# Edits to an antibody Fv against a RelE/ParE family toxin

## The target surface and the starting binder

The surface covered by the binder is a run of loop and strand, L52 to R59, with R73 on a neighbouring strand and K98 near the C-terminus. It is rich in positive charge: R54, R57, R59, R73 and K98 all lie in or beside the footprint. The target is a type II toxin-antitoxin system RelE/ParE family toxin from Chitinophagaceae.

Target sequence: MIYNVVFSDRSRKELEESWAWYEERQYGLGDRFSEAVINVIEQIETDPDKGLSRNTRFREAIVKTFPFLVIYRVDKQDKVIFIHSIFHSNRNPRGKYKV

The binder is an antibody Fv, a heavy-chain and a light-chain variable domain, with residues numbered sequentially along each chain.

Starting binder sequence: VH: QVQLKESGPGLVAPSQSLSITCTVSGLSLTDSIFNWVRQPPGKGLEWLGMIDEDNFKNYNSTLKSRLSISKDNSKSQIFLKMNSLQTIDDARYYCVRQKDDDEPYDYWGQGTLVTVSA VL: QAVVTQESALTTSPGETVTLTCRSSTGAVTDRNDANWVQEKPDHLFTGLIGATSNRAPGVPARFSGSLIGDKAALTITGAQTEDEAIYFCALLENEEIVFGGGTKLTVL

In the starting model, heavy-chain acids D52, E53, D100 and D101 surround the target's R57, while heavy-chain F56 lies against R57 and R73. Light-chain L93 and I98 cover the loop around T56, and light-chain E96 pairs with R59. Every structure here is a computed model, and every binding outcome rests on computed interface scores, not experiment. Each mutant is compared with the parent, the best design so far.

## Light-chain L93W

Under the L93W variant, interaction with the target is predicted to be disfavoured, and the parent stays. L93 sits in CDR-L3, where its side chain packs against the target's R54, N55 and T56. The mutant has no reliably modelled placement for W93. A likely reason is size: tryptophan is much bulkier than leucine, and this parent may not have room for it.

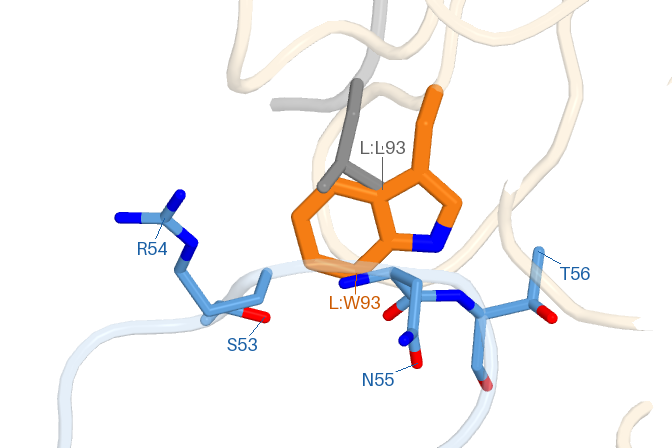
Light-chain L93W near target residues S53, R54, N55 and T56, with the old side chain in gray, the new one in orange and the target in blue. Only one of the repeated predictions is pictured each time, with dashes for its possible hydrogen bonds; the text goes by what most predictions agree on, which may be fewer bonds.

## Heavy-chain N58T

Re: N58T on this binder, the mutant is predicted to bind the target more loosely, so the parent is kept. N58, in CDR-H2, uses its side chain to hydrogen-bond the backbone of the target's T56. No dependable pose shows what T58 does instead. Threonine is polar but shorter and lacks the amide group, so it may not replace that bond.

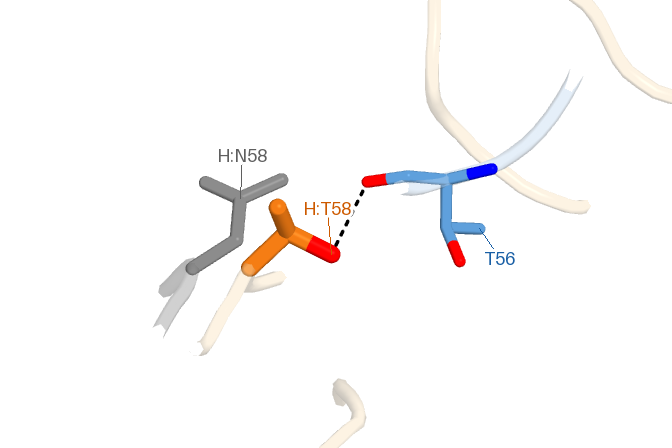
Heavy-chain N58T beside target residue T56.

## Heavy-chain E53D

With E53D introduced, the predicted affinity of the binder for the target holds steady, and the parent is unchanged. E53 is a CDR-H2 residue that forms a salt bridge with the target's R57, and D53 forms the same one. Neighbouring heavy-chain D54 also gains a salt bridge with R73, without a matching gain in rank. The retained negative charge probably explains why so little changes.

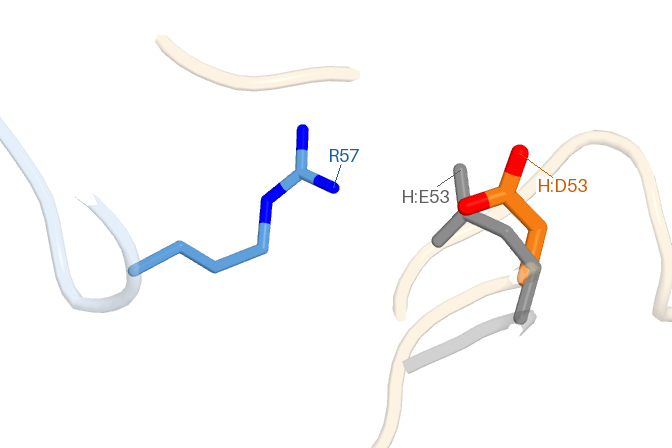
Heavy-chain E53D facing target residue R57.

## Heavy-chain F56E

Provided F56E is present, the binder's hold on the target is predicted to loosen, and the edit is dropped. F56, in CDR-H2, lays its ring against the target's R57 and R73. Glutamate might be expected to suit two arginines, yet the model gives E56 no trustworthy position. The inference is that the lost aromatic surface matters more here than an added charge.

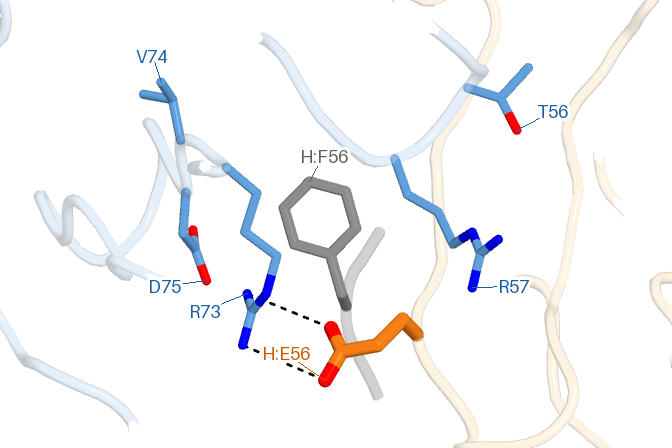
Heavy-chain F56E among target residues T56, R57, R73, V74 and D75.

## Light-chain E96D

In silico, E96D should raise affinity for the target, and the mutant becomes the new parent. In CDR-L3, E96 forms a salt bridge with the target's R59 and a backbone hydrogen bond to S53, but its acid also lies near the like-charged D49. D96 keeps the salt bridge, while the S53 bond and the closeness to D49 no longer appear. The shorter acid plausibly keeps the useful attraction and eases the repulsion.

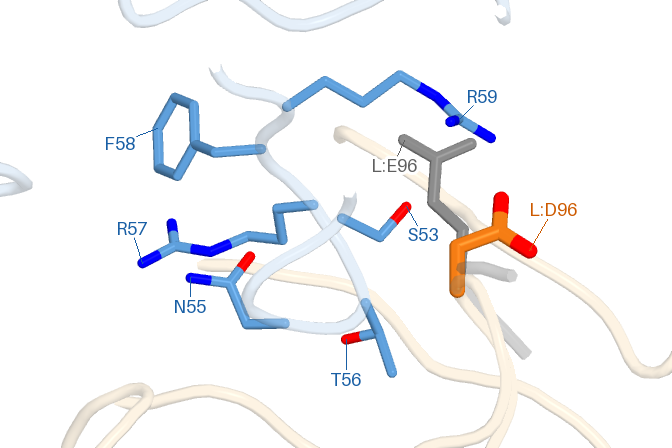
Light-chain E96D with target residues S53, N55, T56, R57, F58 and R59.

## Heavy-chain E53D with light-chain D34G and L93W

Under the E53D, D34G and L93W variant, interaction with the target is predicted to be strongly disfavoured, and the parent stays. In the parent, heavy-chain E53 bridges to the target's R57, light-chain L93 packs on R54, N55 and T56, and D34, in CDR-L1, makes no steady contact. None of the three replacements is placed with confidence. E53D was neutral and L93W unfavourable when each was tried alone on the starting binder, but this mutant cannot divide the loss among its edits.

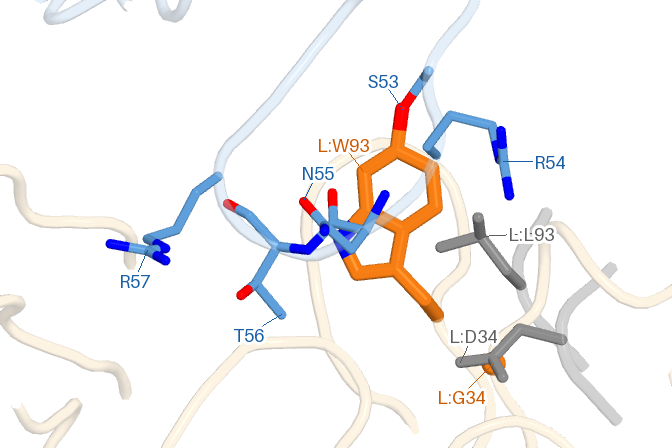
Light-chain L93W and D34G near target residues S53, R54, N55, T56 and R57.

## Heavy-chain E103D

Re: E103D on this binder, the mutant is predicted to bind the target just like the parent, which is retained. E103 lies in CDR-H3 and has no steady target contact; D103 comes only marginally within reach of the target's R94. Swapping one acid for another at the edge of the interface leaves the charge alone, which fits the flat result.

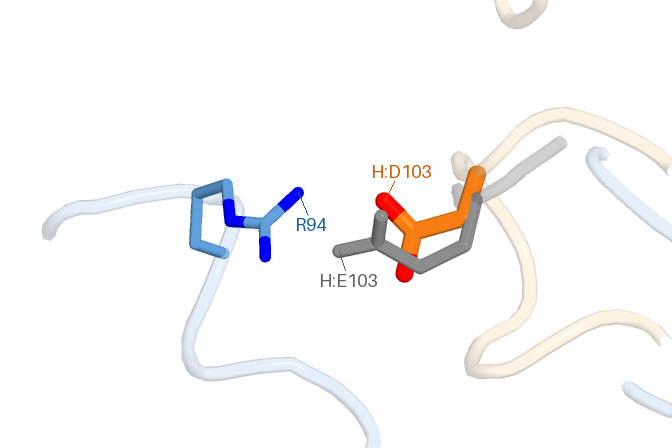
Heavy-chain E103D near target residue R94.

## Light-chain L93W, repeated on the current parent

With L93W introduced, the predicted affinity of the binder for the target falls sharply, and the parent is kept. The background now carries light-chain D96, but L93 has the same packing partners as before: the target's R54, N55 and T56. W93 again lacks a dependable pose. Crowding by the larger ring remains a reasonable inference, and shortening residue 96 does not by itself make the ring welcome.

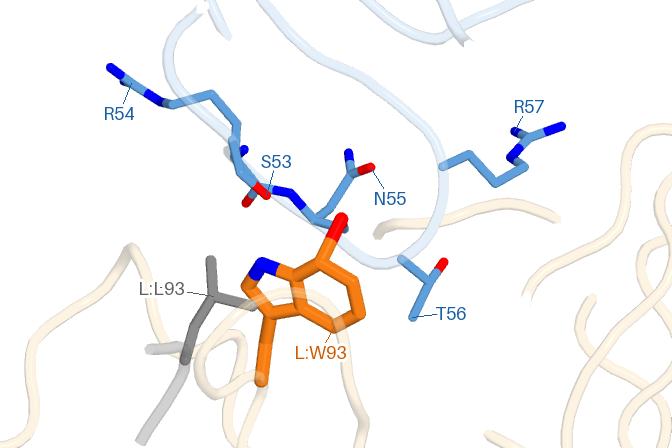
Light-chain L93W in the D96 background, near target residues S53, R54, N55, T56 and R57.

## Heavy-chain M50Q and D52L with light-chain R32A

Provided M50Q, D52L and R32A are present, the binder's hold on the target is predicted to loosen greatly, and the parent stays. In CDR-H2, M50 packs on the target's R57 and D52 both packs on it and forms a salt bridge. In CDR-L1, R32 packs on L52 and R54, despite sharing R54's charge. No replacement has a reliable pose. Losing the acid opposite R57 may contribute, but the three effects cannot be separated.

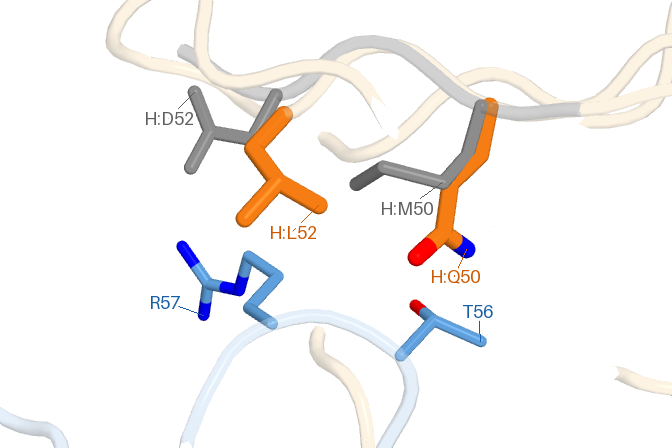
Heavy-chain D52L and M50Q, laid onto the parent's pose, with target residues T56 and R57.

## Heavy-chain D100L

In silico, D100L should raise affinity for the target by a large margin, and the mutant becomes the new parent. D100, in CDR-H3, forms a salt bridge with the target's R57. L100 gives that up and packs on Y97 and K98 instead. Nearby, heavy-chain D101 now packs on F58 and Y97, and D54 bridges to R73, though light-chain D96 loses its bridge to R59. The likely gain is greasy contact with Y97, while other acids still serve R57.

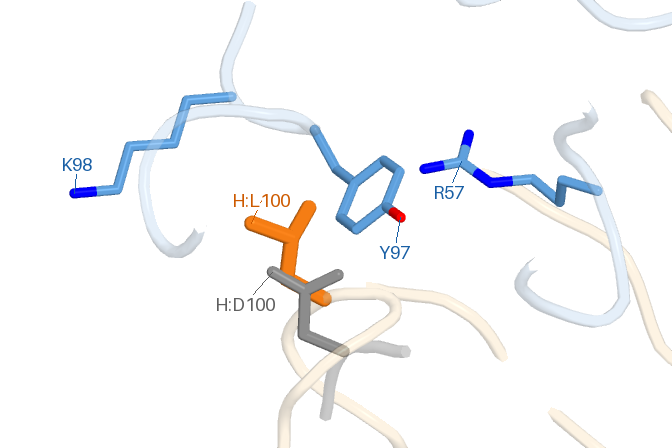
Heavy-chain D100L with target residues R57, Y97 and K98.

## Heavy-chain E103D with light-chain L93W and E97T

Under the E103D, L93W and E97T variant, interaction with the target is predicted to be favoured, and the mutant becomes the new parent. Heavy-chain D103 keeps the salt bridge that E103 makes with the target's R94 in this parent. Light-chain W93 still packs on R54, N55 and T56 and adds a hydrogen bond to S53. Light-chain residue 97, in CDR-L3, has no steady contact before or after. W93 is now confidently placed, unlike in the earlier backgrounds, but the contacts do not show why, and the gain belongs to the set of edits.

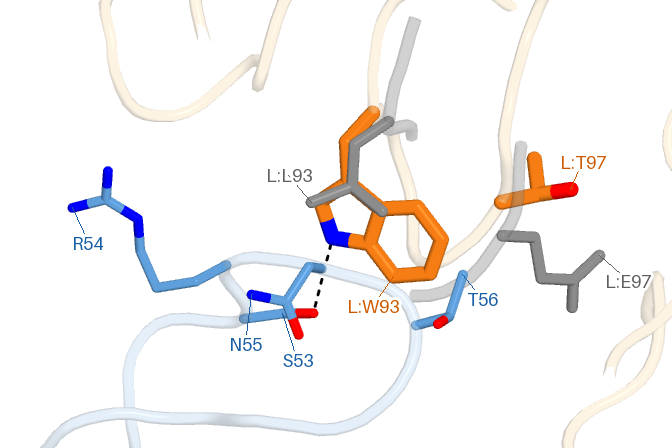
Light-chain L93W and E97T with target residues S53, R54, N55 and T56.

## Heavy-chain D101L

Re: D101L on this binder, the mutant is predicted to bind the target much more loosely, and the parent is retained. D101, in CDR-H3, packs on the target's N55, F58 and Y97 and forms a salt bridge with R57. L101 has no dependable pose. Leucine can offer greasy contact but no charge, so the lost pairing with R57 is the probable cost.

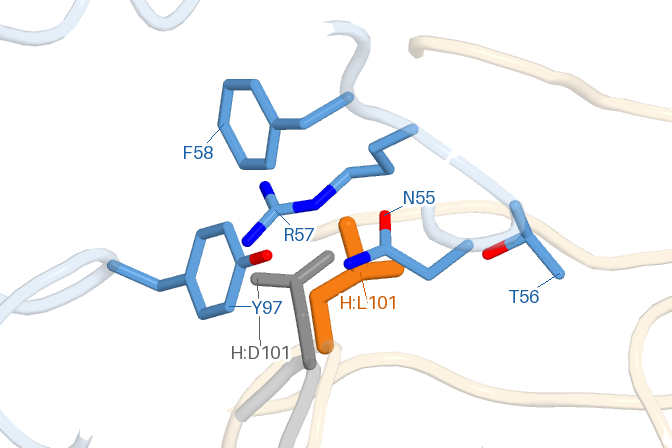
Heavy-chain D101L, laid onto the parent's pose, with target residues N55, T56, R57, F58 and Y97.

## Heavy-chain E53T and D102I with light-chain D34E

With E53T, D102I and D34E introduced, the predicted affinity of the binder for the target falls steeply, and the parent stays. Heavy-chain T53 loses E53's bridge to the target's R57. I102, in CDR-H3, still packs on R94 and Y97 but loses D102's bridge to R94, and neighbouring D103 loses its own. Light-chain E34 gains a bridge to R54. One new charge pair evidently does not offset the losses, though no single edit can be blamed.

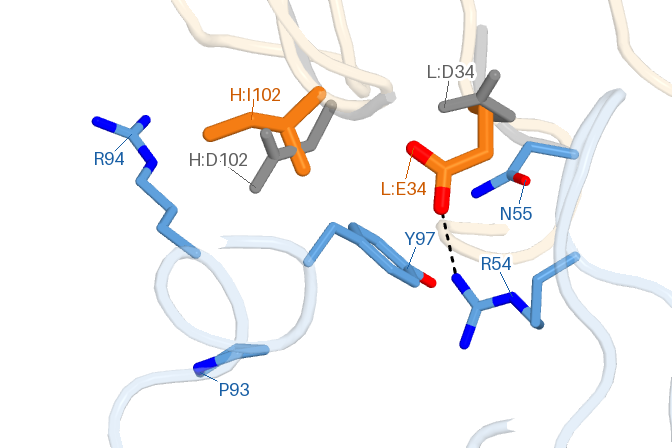
Heavy-chain D102I and light-chain D34E with target residues R54, N55, P93, R94 and Y97.

## Light-chain D31M

Provided D31M is present, the binder's hold on the target is predicted to stay as it is, and the parent is kept. D31, in CDR-L1, reaches the target's R54 through a hydrogen bond from its own backbone, and M31 makes the same bond. Since the side chain is not what makes this contact, its replacement plausibly matters little. Heavy-chain M50 loses its packing on T56, with no clear effect on rank.

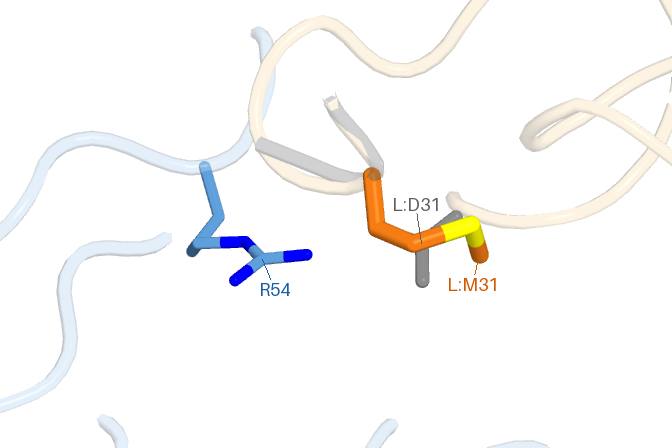
Light-chain D31M near target residue R54.

## Heavy-chain N58Y

In silico, N58Y should lower affinity for the target substantially, and the parent stays. N58 still hydrogen-bonds the backbone of the target's T56 through its side chain. Y58 has no trustworthy placement. Tyrosine is polar at its tip but far larger than asparagine, so it probably does not fit in the same space.

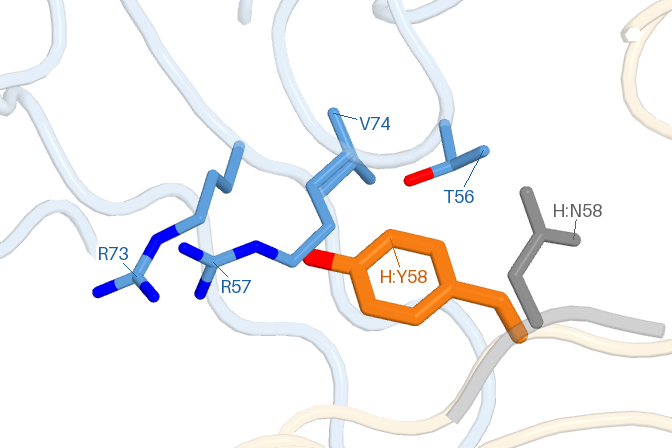
Heavy-chain N58Y with target residues T56, R57, R73 and V74.

## Heavy-chain F56M and L100I with light-chain W93R

Under the F56M, L100I and W93R variant, interaction with the target is predicted to be strongly disfavoured, and the parent is retained. The whole pose shifts. Heavy-chain M56 leaves the target's R57 and packs on R73, V74, D75, V80 and F82, while I100 loses L100's contact with Y97 and K98. Light-chain R93 keeps hydrogen bonds to the loop but no longer packs on R54. Heavy-chain W47, M50 and N58 all lose T56. Putting R93 into an already positive region may hurt, but the shift could stem from any of the edits.

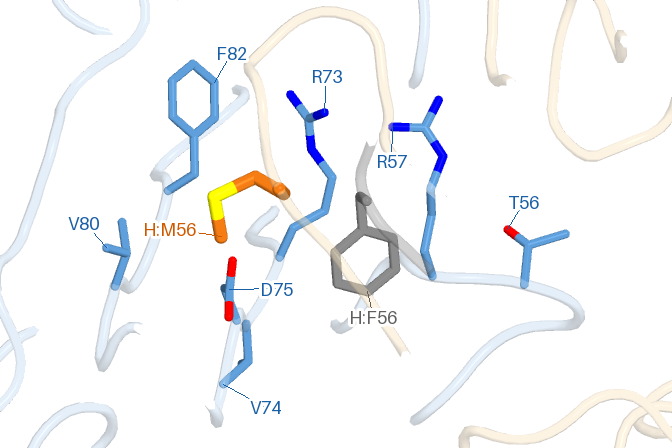
Heavy-chain F56M with target residues T56, R57, R73, V74, D75, V80 and F82.

## Light-chain D34Y

Re: D34Y on this binder, the mutant is predicted to bind the target far more loosely, and the parent stays. D34, in CDR-L1, makes only marginal contact with the target's R54 and N55. Y34 cannot be placed with confidence. So slight a contact does not explain so large a loss; the bulk of tyrosine in a tight spot is one possibility.

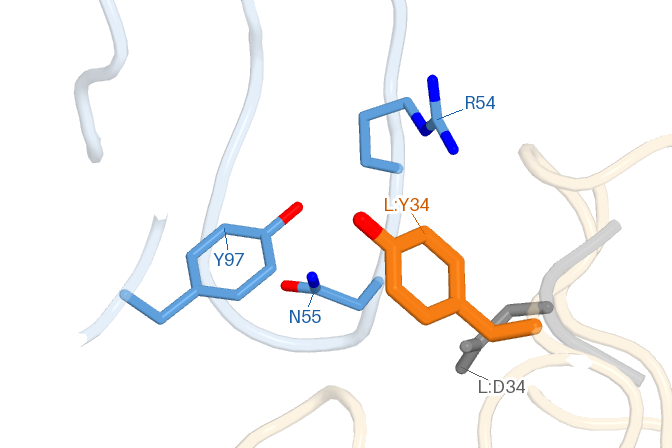
Light-chain D34Y, laid onto the parent's pose, with target residues R54, N55 and Y97.

## Heavy-chain D52Y and D102Q with light-chain D96Y

With D52Y, D102Q and D96Y introduced, the predicted affinity of the binder for the target drops sharply, and the parent is kept. In the parent, heavy-chain D52 bridges to the target's R57 and D102 to R94, while light-chain D96 bridges to R59 and hydrogen-bonds S53. No replacement has a reliable pose. The edits remove three negative charges that face three arginines, a plausible reason for the loss, though their shares are unknown.

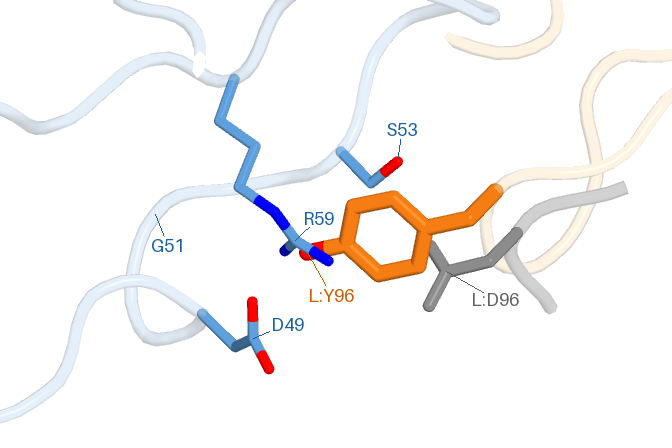
Light-chain D96Y, laid onto the parent's pose, with target residues D49, G51, S53 and R59.

## The final design

The best design is the mutant carrying heavy-chain D100L and E103D with light-chain L93W, E96D and E97T. It is predicted to bind far better than the starting binder, and its modelled interface is confident.

Final binder sequence: VH: QVQLKESGPGLVAPSQSLSITCTVSGLSLTDSIFNWVRQPPGKGLEWLGMIDEDNFKNYNSTLKSRLSISKDNSKSQIFLKMNSLQTIDDARYYCVRQKLDDDPYDYWGQGTLVTVSA VL: QAVVTQESALTTSPGETVTLTCRSSTGAVTDRNDANWVQEKPDHLFTGLIGATSNRAPGVPARFSGSLIGDKAALTITGAQTEDEAIYFCALWENDTIVFGGGTKLTVL

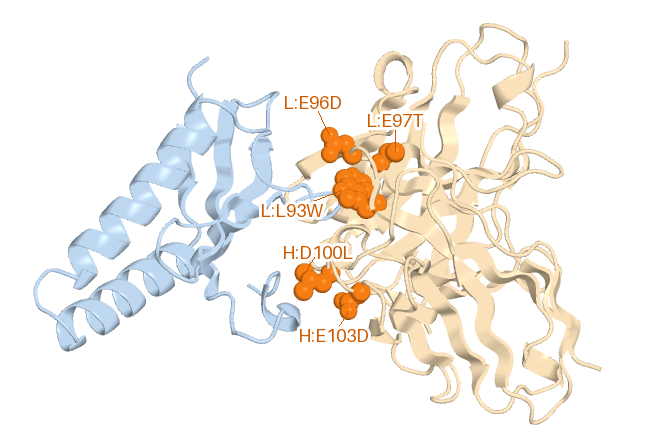
The whole final complex, with the target in pale blue, the binder in pale orange and the side chains that differ from the start as orange spheres.

## What this target wants from a binder

The predictions favor acids opposite the target's arginines, but not at every position. Heavy-chain D101 has the clearest case, since leucine alone there costs a great deal. Residue 53 accepts either acid facing R57. Heavy-chain D52 and D102 appear only in combined edits, so keeping them acidic is sensible but less certain. At light-chain 96, the predictions favor aspartate over glutamate for R59, with D49 close by.

Heavy-chain position 100 is the exception: leucine against Y97 and K98 is preferred to another acid near R57. Heavy-chain position 56 favors phenylalanine over glutamate; methionine was tried only in company. Heavy-chain position 58 favors asparagine, whose side chain reaches the backbone of T56, over both threonine and tyrosine.

Light-chain position 93 depends on its surroundings. Tryptophan is unfavourable alone in two earlier backgrounds, yet part of a favourable set once heavy-chain L100 is present; which partner matters is unresolved. Light-chain position 34 is best left as aspartate, with tyrosine clearly disfavoured. Light-chain position 31 tolerates change, as does the swap between acids at heavy-chain 103.

The predictions therefore advise against removing the acids that face R57, R59 and R94, adding bulk at heavy-chain 58 or light-chain 34, or trading the aromatic ring at heavy-chain 56 for a charge.